# Tuning a minibinder against NATD1

The target was protein NATD1 from Triatominae.

Target sequence: MAAFLYKPLLRNLKLDVLQLQTKPLFLSSVLKGLIHDEEKHYFILKMPNGVAHVTYKKLNGVLDLNHTYVPEKFRGTGVAAALAKEVFDYCLRNGIHVKISCNYLERYYEAHSSFYQSIVV

Starting minibinder sequence: SLKRYLRLKKMFEKKFAKNEKRVNKLSKALGETPEQYYEIKAAFQAGAAQGEAGLMAMADANFALSELIDDMKKEVQRRKNQ

Backbone model:
């Protein structure tokens, strides 16, 4: 079946989860907002069956975004990109300047730098 | 401004076209094209039709296509390792 390519890339039935990446409204309604824990220095995106997060170090009023965690069951589903977007949108909206020390967030920023360059140091 | 919009749109269109060539080569190697490609292309085209409001959607589609390419490369390598 044509799904042969999808099955190895999706690891079982992850095709339905990957299509969440092409349906932003559905993903937005399921993920329900970003939580910023200023005391523990992380941003949390809650999902029905798990949590994804970005951690940072605070340096002279700048947040050094240094690690992105997404549970393996959500890898390849668009959750990492959604988390990156939520974090960058939050920082842009709140005038928070960031440094990027995480490979994933750096690649995300490179693709979206036209929108976030004003907050990245 | 209109100048900034047209510059960014052109940049995203160039990136997307280059990555489509990559997808075509990988699809030939795999004997099929992933369904995600057509969904990403539709999202890109929809963004391109929405003026300045669609620029983010074009960037999102470009990033998604780059991630799809990485997955296709992994599958090609997996088959070589069989």
């Amino acid at each position: 079946m044509a799904a042969f390519l999808y099955k190895p890339l999706l690891r079982n039935l992850k095709l339905d989860v990957l299509q969440l990446q092409t349906k932003p409204l559905f993903l937005s309604s399921v993920l329900k907002g970003l939580i910023h824990d200023e005391e523990k220095h992380y941003f949390i995106l809650k999902m029905p069956n798990g949590v994804a997060h970005v951690t940072y170090k605070k340096l002279n009023g700048v947040l050094d975004l240094n690690h992105t965690y997404v549970p393996e069951k959500f890898r390849g589903t668009g959750v990492a990109a959604a988390l990156a977007k939520e974090v960058f949108d939050y920082c842009l909206r709140n005038g928070i300047h960031v440094k990027i020390s995480c490979n994933y967030l750096e690649r995300y920023y490179e693709a979206h730098s036209s929108f976030y360059q004003s907050i990245v140091v | 401004s209109l100048k900034r919009y047209l510059r960014l749109k052109k940049m995203f269109e160039k990136k997307f076209a280059k990555n489509e060539k990559r997808v075509n080569k990988l699809s030939k190697a795999l004997g099929e094209t992933p369904e995600q490609y057509y969904e990403i292309k539709a999202a890109f085209q929809a963004g391109a039709a929405q003026g300045e409001a669609g620029l983010m959607a074009m960037a999102d589609a470009n990033f998604a296509l780059s991630e799809l390419i990485d997955d296709m490369k992994k599958e090609v390598q997996r088959r070589k390792n069989q």

All structures and binding outcomes described here came from computation, and none was measured.

## Design 1: E35N

E35N, in the binder's second helix, was predicted to impair binding severely. The glutamate had no lasting contact with the target, yet with the shorter, uncharged asparagine the model could not place the binder reliably. The contacts did not explain this. The starting sequence remained the current lead, the design on which the next mutation was made.

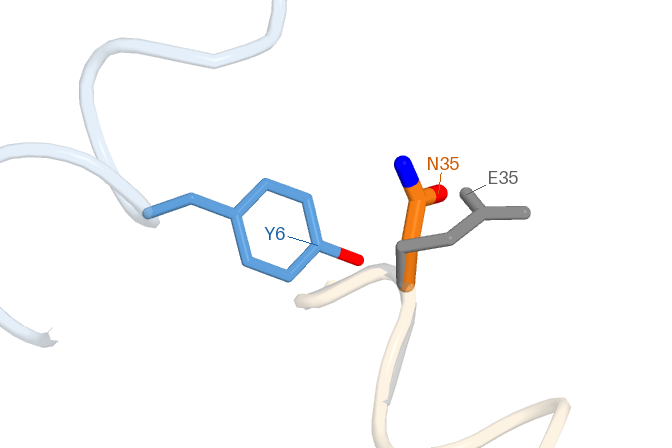
E35N near target Y6, with the variant overlaid on the earlier pose, the old side chain in gray, the new one in orange and target residues in blue. Only one of the repeated predictions is pictured each time, with dashes for its possible hydrogen bonds; some don't hold up in repeat predictions, and the text doesn't count them.

## Design 2: A59E

With A59E in its third helix, the binder was far less likely to bind, by the model. The alanine had rested against target H112 and F115, whereas the glutamate variant had no dependable binding arrangement. A longer, charged side chain probably could not fit so close to those rings. Alanine was kept.

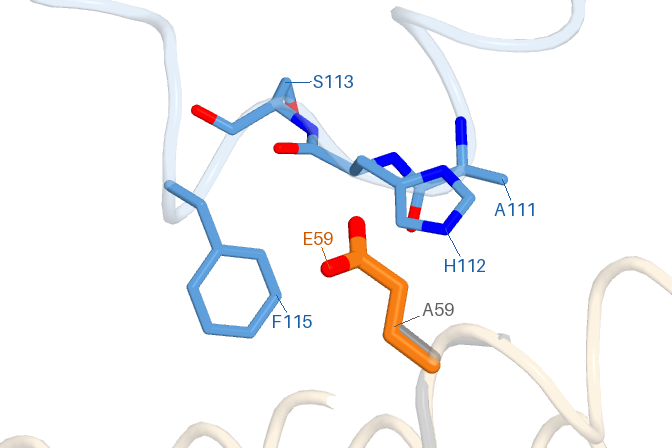
A59E overlaid on the earlier pose, with target A111, H112, S113 and F115.

## Design 3: L55Y

The L55Y design was expected to be a much weaker binder than the current lead. Leucine, in the third helix, had made a hydrophobic contact with target F115. Tyrosine can pair with another aromatic ring, but here no convincing complex emerged, perhaps because its rigid ring could not reproduce leucine's fit. The mutation was dropped.

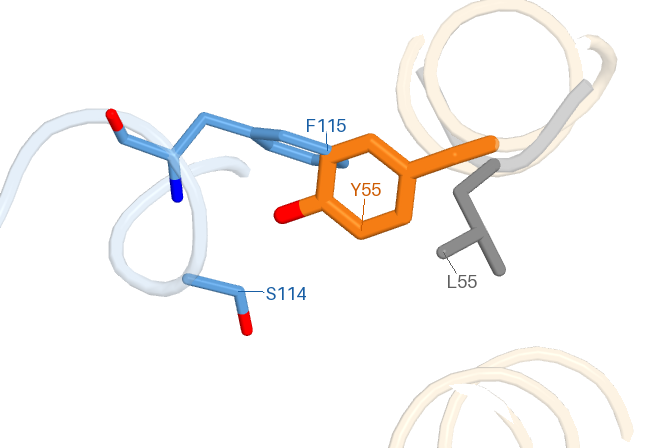
L55Y beside target S114 and F115, superimposed on the earlier pose.

## Design 4: D60S

Predicted binding was badly impaired by D60S. This third-helix aspartate had formed a hydrogen bond with target H112, and with serine the binder's placement became uncertain. Serine can also form hydrogen bonds, but its shorter reach and lack of charge may have made it a poor partner for the histidine. D60 stayed.

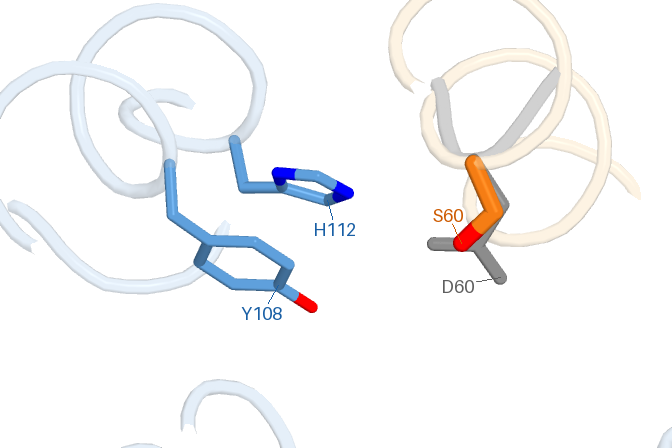
D60S on the earlier pose, alongside target Y108 and H112.

## Design 5: E32R

E32R made the binder much less likely to bind, by the model. The glutamate lay in a binder loop, without a persistent target contact, and the arginine variant could not be positioned with any certainty. The mutation reversed a charge, but no lost contact accounted for the result. The current lead was unchanged.

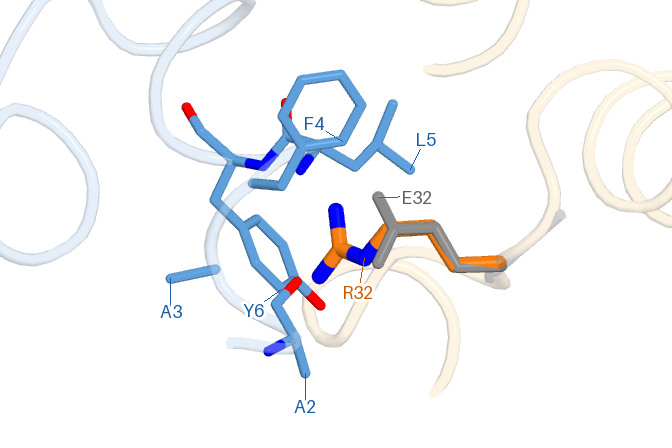
E32R overlaid on the earlier pose, with target residues A2 through Y6.

## Design 6: F12W

A far weaker binder was expected from F12W, in the first helix. The phenylalanine had lain against target F115, ring to ring. Tryptophan preserved the aromatic character, yet gave no trustworthy complex. Its larger double ring may have crowded a spot shared with binder L55, M56 and A59, which also met F115. Phenylalanine was retained.

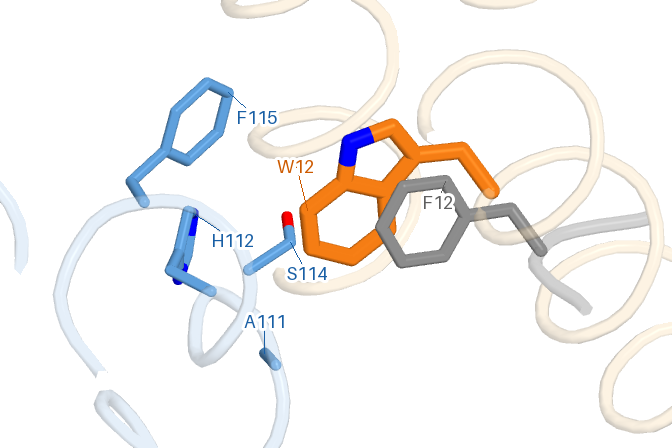
F12W with target A111, H112, S114 and F115.

## Design 7: L55I

L55I was predicted to impair binding sharply. Where leucine had touched target F115, isoleucine left the model without a settled placement for the binder. The two residues are equal in size and similarly hydrophobic, but isoleucine branches closer to the backbone. This suggested that the contact depended on side-chain shape, and leucine stayed.

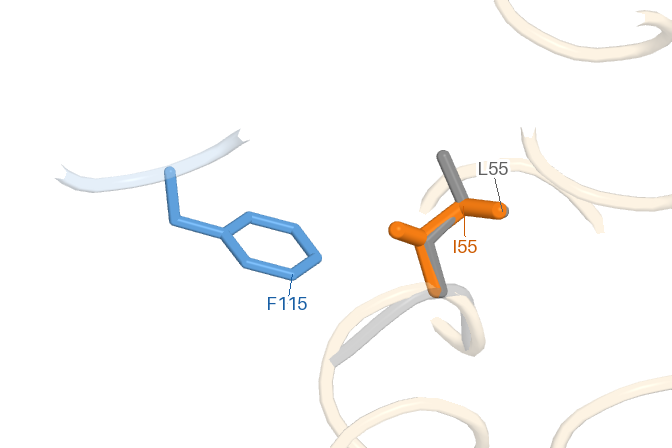
L55I and target F115, with the variant superimposed on the earlier pose.

## Design 8: E75S

E75S, toward the end of the third helix, was predicted to improve binding. The glutamate had only grazed target L9, the serine made no lasting contact, and the binder moved on the target. Removing a charge from beside a hydrophobic residue may have helped, although so faint a contact was thin evidence. This design became the current lead.

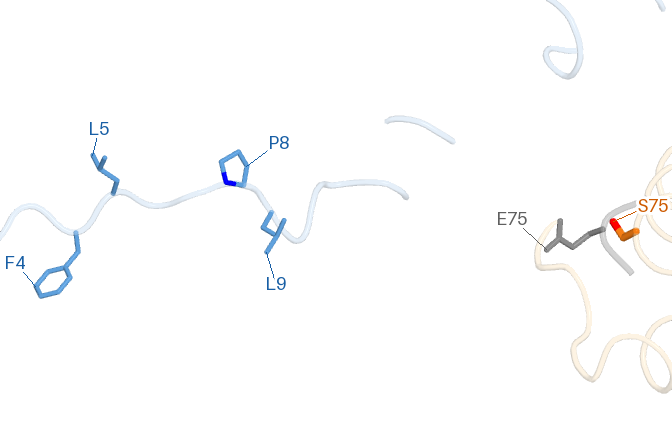
E75S with target F4, L5, P8 and L9.

## Design 9: L55F

Adding L55F to the current lead made it far less likely to bind, by the model. Leucine's contact with target F115 gave way to a complex too uncertain to interpret. Phenylalanine lacks tyrosine's hydroxyl, so that polar group was unlikely to be the whole problem with L55Y. Taken with L55I, this pointed to a preference for leucine's particular shape, and the mutation was discarded.

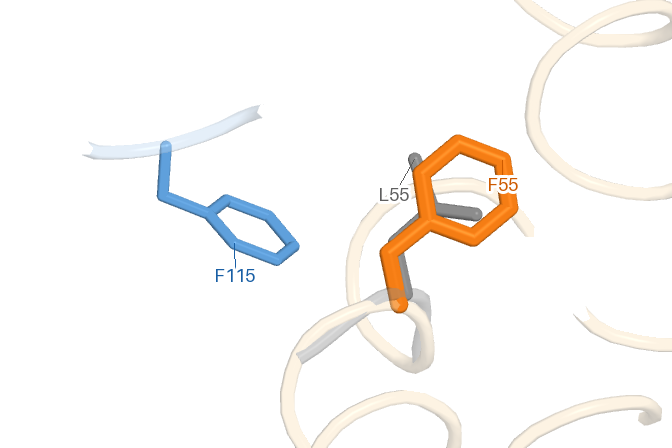
L55F next to target F115, overlaid on the earlier pose.

## Design 10: K74E

The K74E design was expected to be a stronger binder than the current lead. Neither the lysine nor the glutamate at this third-helix position held a contact with the target, though the binder's placement changed. The charge reversal might have acted through longer-range electrostatics or through the helix itself, but the contacts could not say. The current lead now carried K74E+E75S.

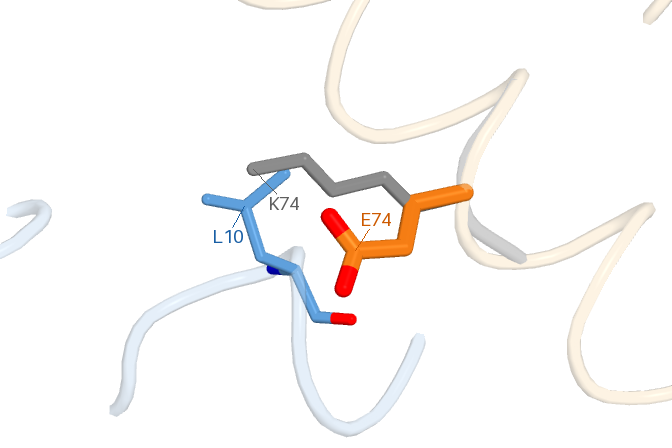
K74E near target L10, with the previous binder overlaid on the new pose.

## Design 11: E32Q

E32Q was predicted to leave binding essentially unchanged. The binder shifted, but the loop glutamine, like the glutamate before it, formed no persistent target contact. A negative charge therefore seemed dispensable here. The contrast with E32R could reflect arginine's size and positive charge, or the different parent sequence. E32Q was not carried forward.

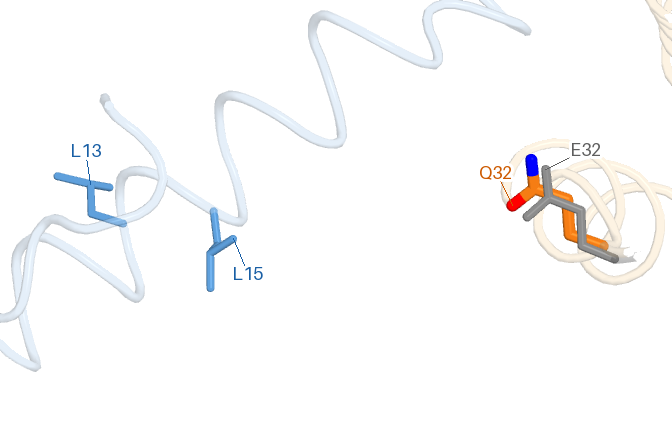
E32Q with target L13 and L15.

## Design 12: R78H

With R78H, the design was about as likely to bind as the current lead, by the model. Near the end of the third helix, neither arginine nor histidine steadily engaged the target, although the binder's position changed. With no contact at stake, this site appeared to tolerate a shorter, mostly uncharged residue. Arginine was kept.

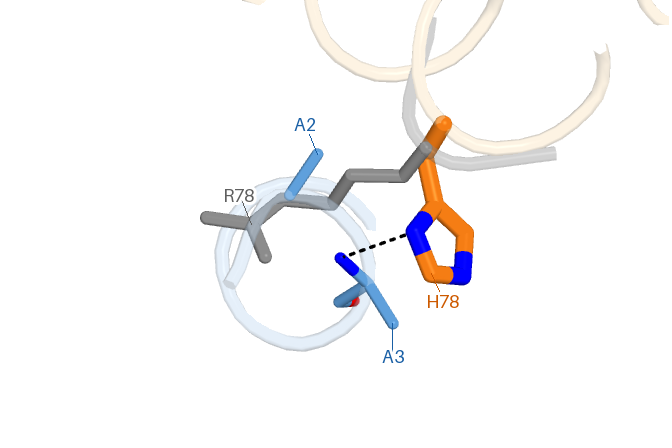
R78H near target A2 and A3, with the previous binder superimposed on the new pose.

## Design 13: D60T

D60T was expected to yield a much weaker binder. Threonine replaced the aspartate that had hydrogen-bonded to target H112, and no reliable complex was found. Serine and threonine both offer a short, neutral hydroxyl side chain, so their matching outcomes suggested that H112 was better served by a carboxylate. The current lead kept D60.

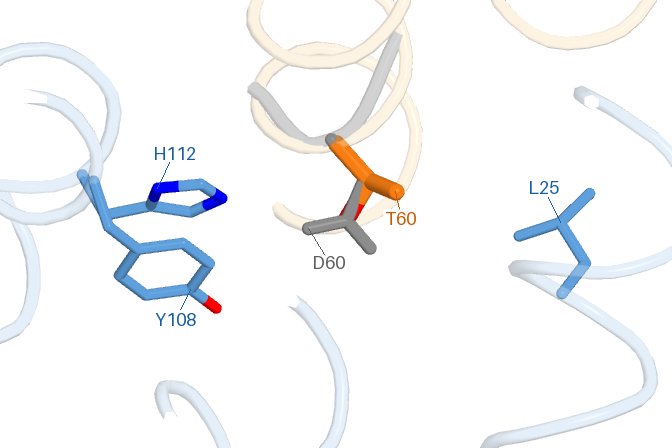
D60T overlaid on the earlier pose, with target L25, Y108 and H112.

## Design 14: F63L

The model predicted that F63L would greatly impair binding. From the third helix, phenylalanine had nestled among target A81, Y104, R107, Y108, A111 and H112. Leucine still touched R107, Y108, A111 and H112, but no longer reached A81 or Y104. The binder also moved, and its E67 lost a hydrogen bond to target Y104.

The broad, flat ring probably filled this tyrosine-lined site in a way that the smaller leucine could not, and may have held the helix in place for E67. F63 was retained.

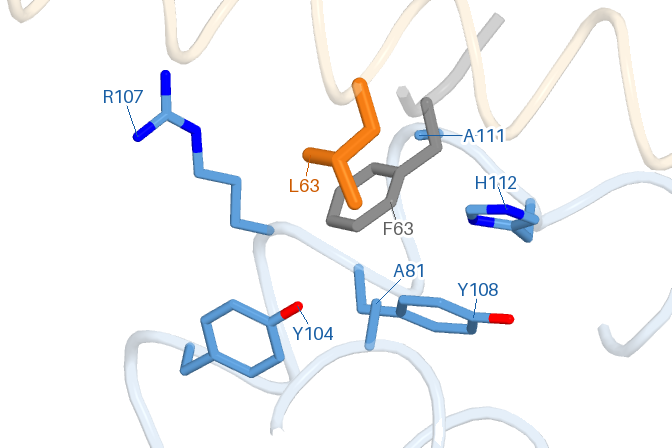
F63L among target A81, Y104, R107, Y108, A111 and H112.

## Design 15: A59V

Binding was far less likely with A59V, by the model. Alanine had fitted against target H112 and F115, while valine left the binder with no well-defined placement. Since both a charged glutamate and a hydrophobic valine had fared poorly here, lack of room was the simplest shared explanation. The current lead kept its alanine.

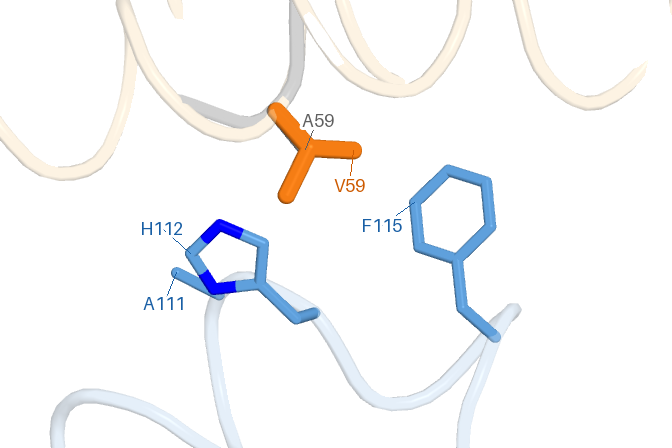
A59V superimposed on the earlier pose, with target A111, H112 and F115.

## Design 16: I40S

The I40S design was expected to be neither a stronger nor a weaker binder. This second-helix position had no lasting target contact with either residue, though the binder shifted. Trading a hydrophobic side chain for a small polar one seemed to matter little where the target was not engaged. The mutation was not adopted.

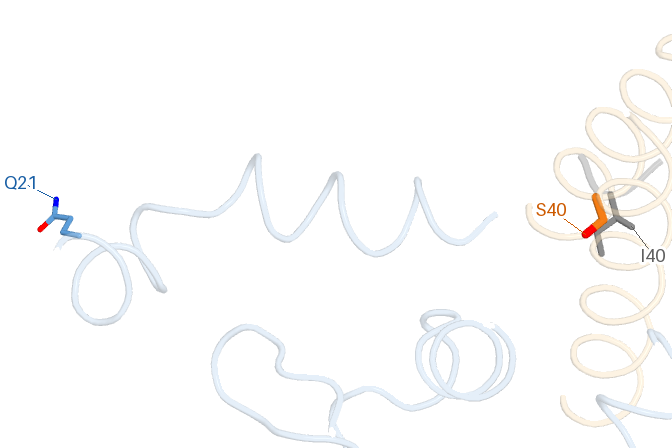
I40S near target Q21.

## Design 17: E35K

No appreciable change in binding was predicted for E35K. The binder moved, but lysine, like glutamate, made no steady target contact from the second helix. Tolerance of a charge reversal argued against a need for negative charge here. E35N had been made on the starting sequence, so its very different result might have reflected the parent as much as the residue. E35 stayed.

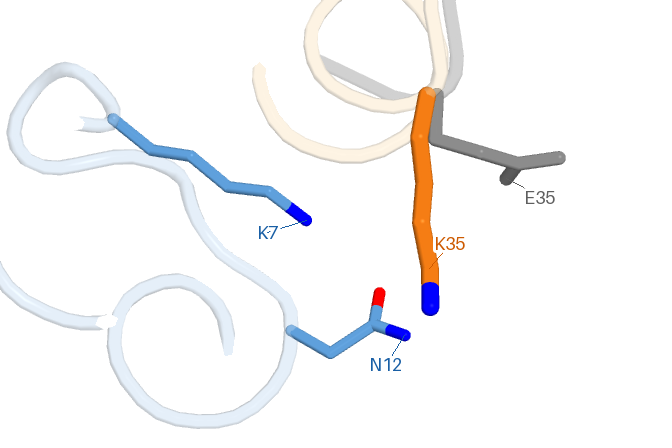
E35K with target K7 and N12, the previous binder overlaid on the new pose.

## Design 18: L8Y

L8Y, in the first helix, was predicted to impair binding. Tyrosine touched target S114 just as leucine had, but the binder shifted and its A59 lost contact with target F115. The larger ring may have nudged the binder out of its close fit, so that keeping the local contact came at a cost elsewhere. Leucine was kept.

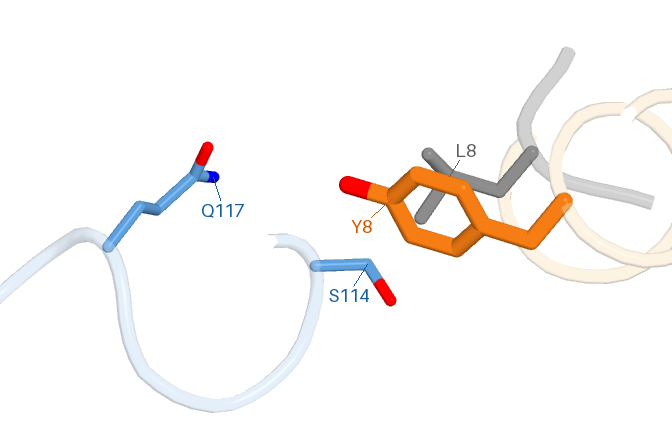
L8Y beside target S114 and Q117.

## The final design

The best design was K74E+E75S, which was expected to be a much stronger binder than the starting sequence and had a confidently modelled interface.

Final minibinder sequence: SLKRYLRLKKMFEKKFAKNEKRVNKLSKALGETPEQYYEIKAAFQAGAAQGEAGLMAMADANFALSELIDDMKESVQRRKNQ

Neither new side chain held a contact with the target. The main starting contacts were all preserved, and target R107 had gained a hydrogen bond from binder S66 and a salt bridge from binder D70. The changes in placement may have brought those residues within reach, but the new bonds could not be assigned to either mutation alone.

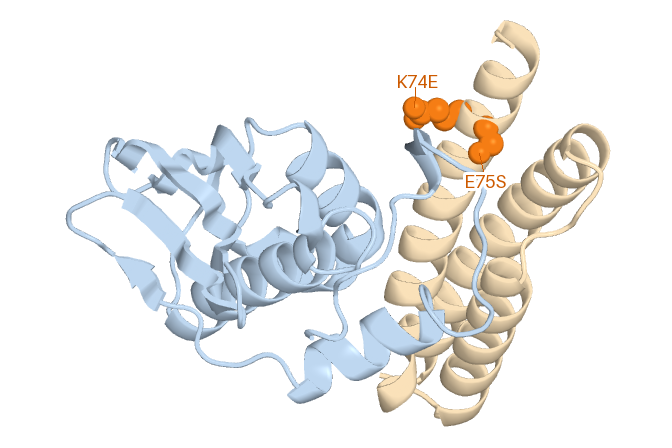
The whole final complex, with the target in pale blue, the binder in pale orange and the side chains that differ from the start as orange spheres.

## What this target wants from a binder

The predictions favored a close fit against the target's helical surface from Y104 to F115, supplied mainly by the binder's third helix. That meant an aromatic phenylalanine at binder position 63, in the site around target Y104 and Y108, and a small alanine at 59, against target H112 and F115. Around target F115 and S114, they favored phenylalanine at binder position 12 and leucine at 55 and 8. Binder M56 also touched F115 but was never varied.

Among the polar contacts, the predictions favored aspartate at binder position 60 for target H112. The final model also paired binder R4 with the backbone of target S114, E67 with target Y104, and S66 and D70 with target R107, although none of these binder positions was tested by mutation.

The changes to avoid, by the model, were larger side chains at binder positions 8, 12 and 59, aromatic residues or isoleucine at 55, short hydroxyl residues at 60, and leucine at 63. Positions outside the interface were often more tolerant, though E32R and E35N showed that this was not assured. Predicted binding was best with the central contacts left intact and with glutamate at 74 and serine at 75, farther along the third helix.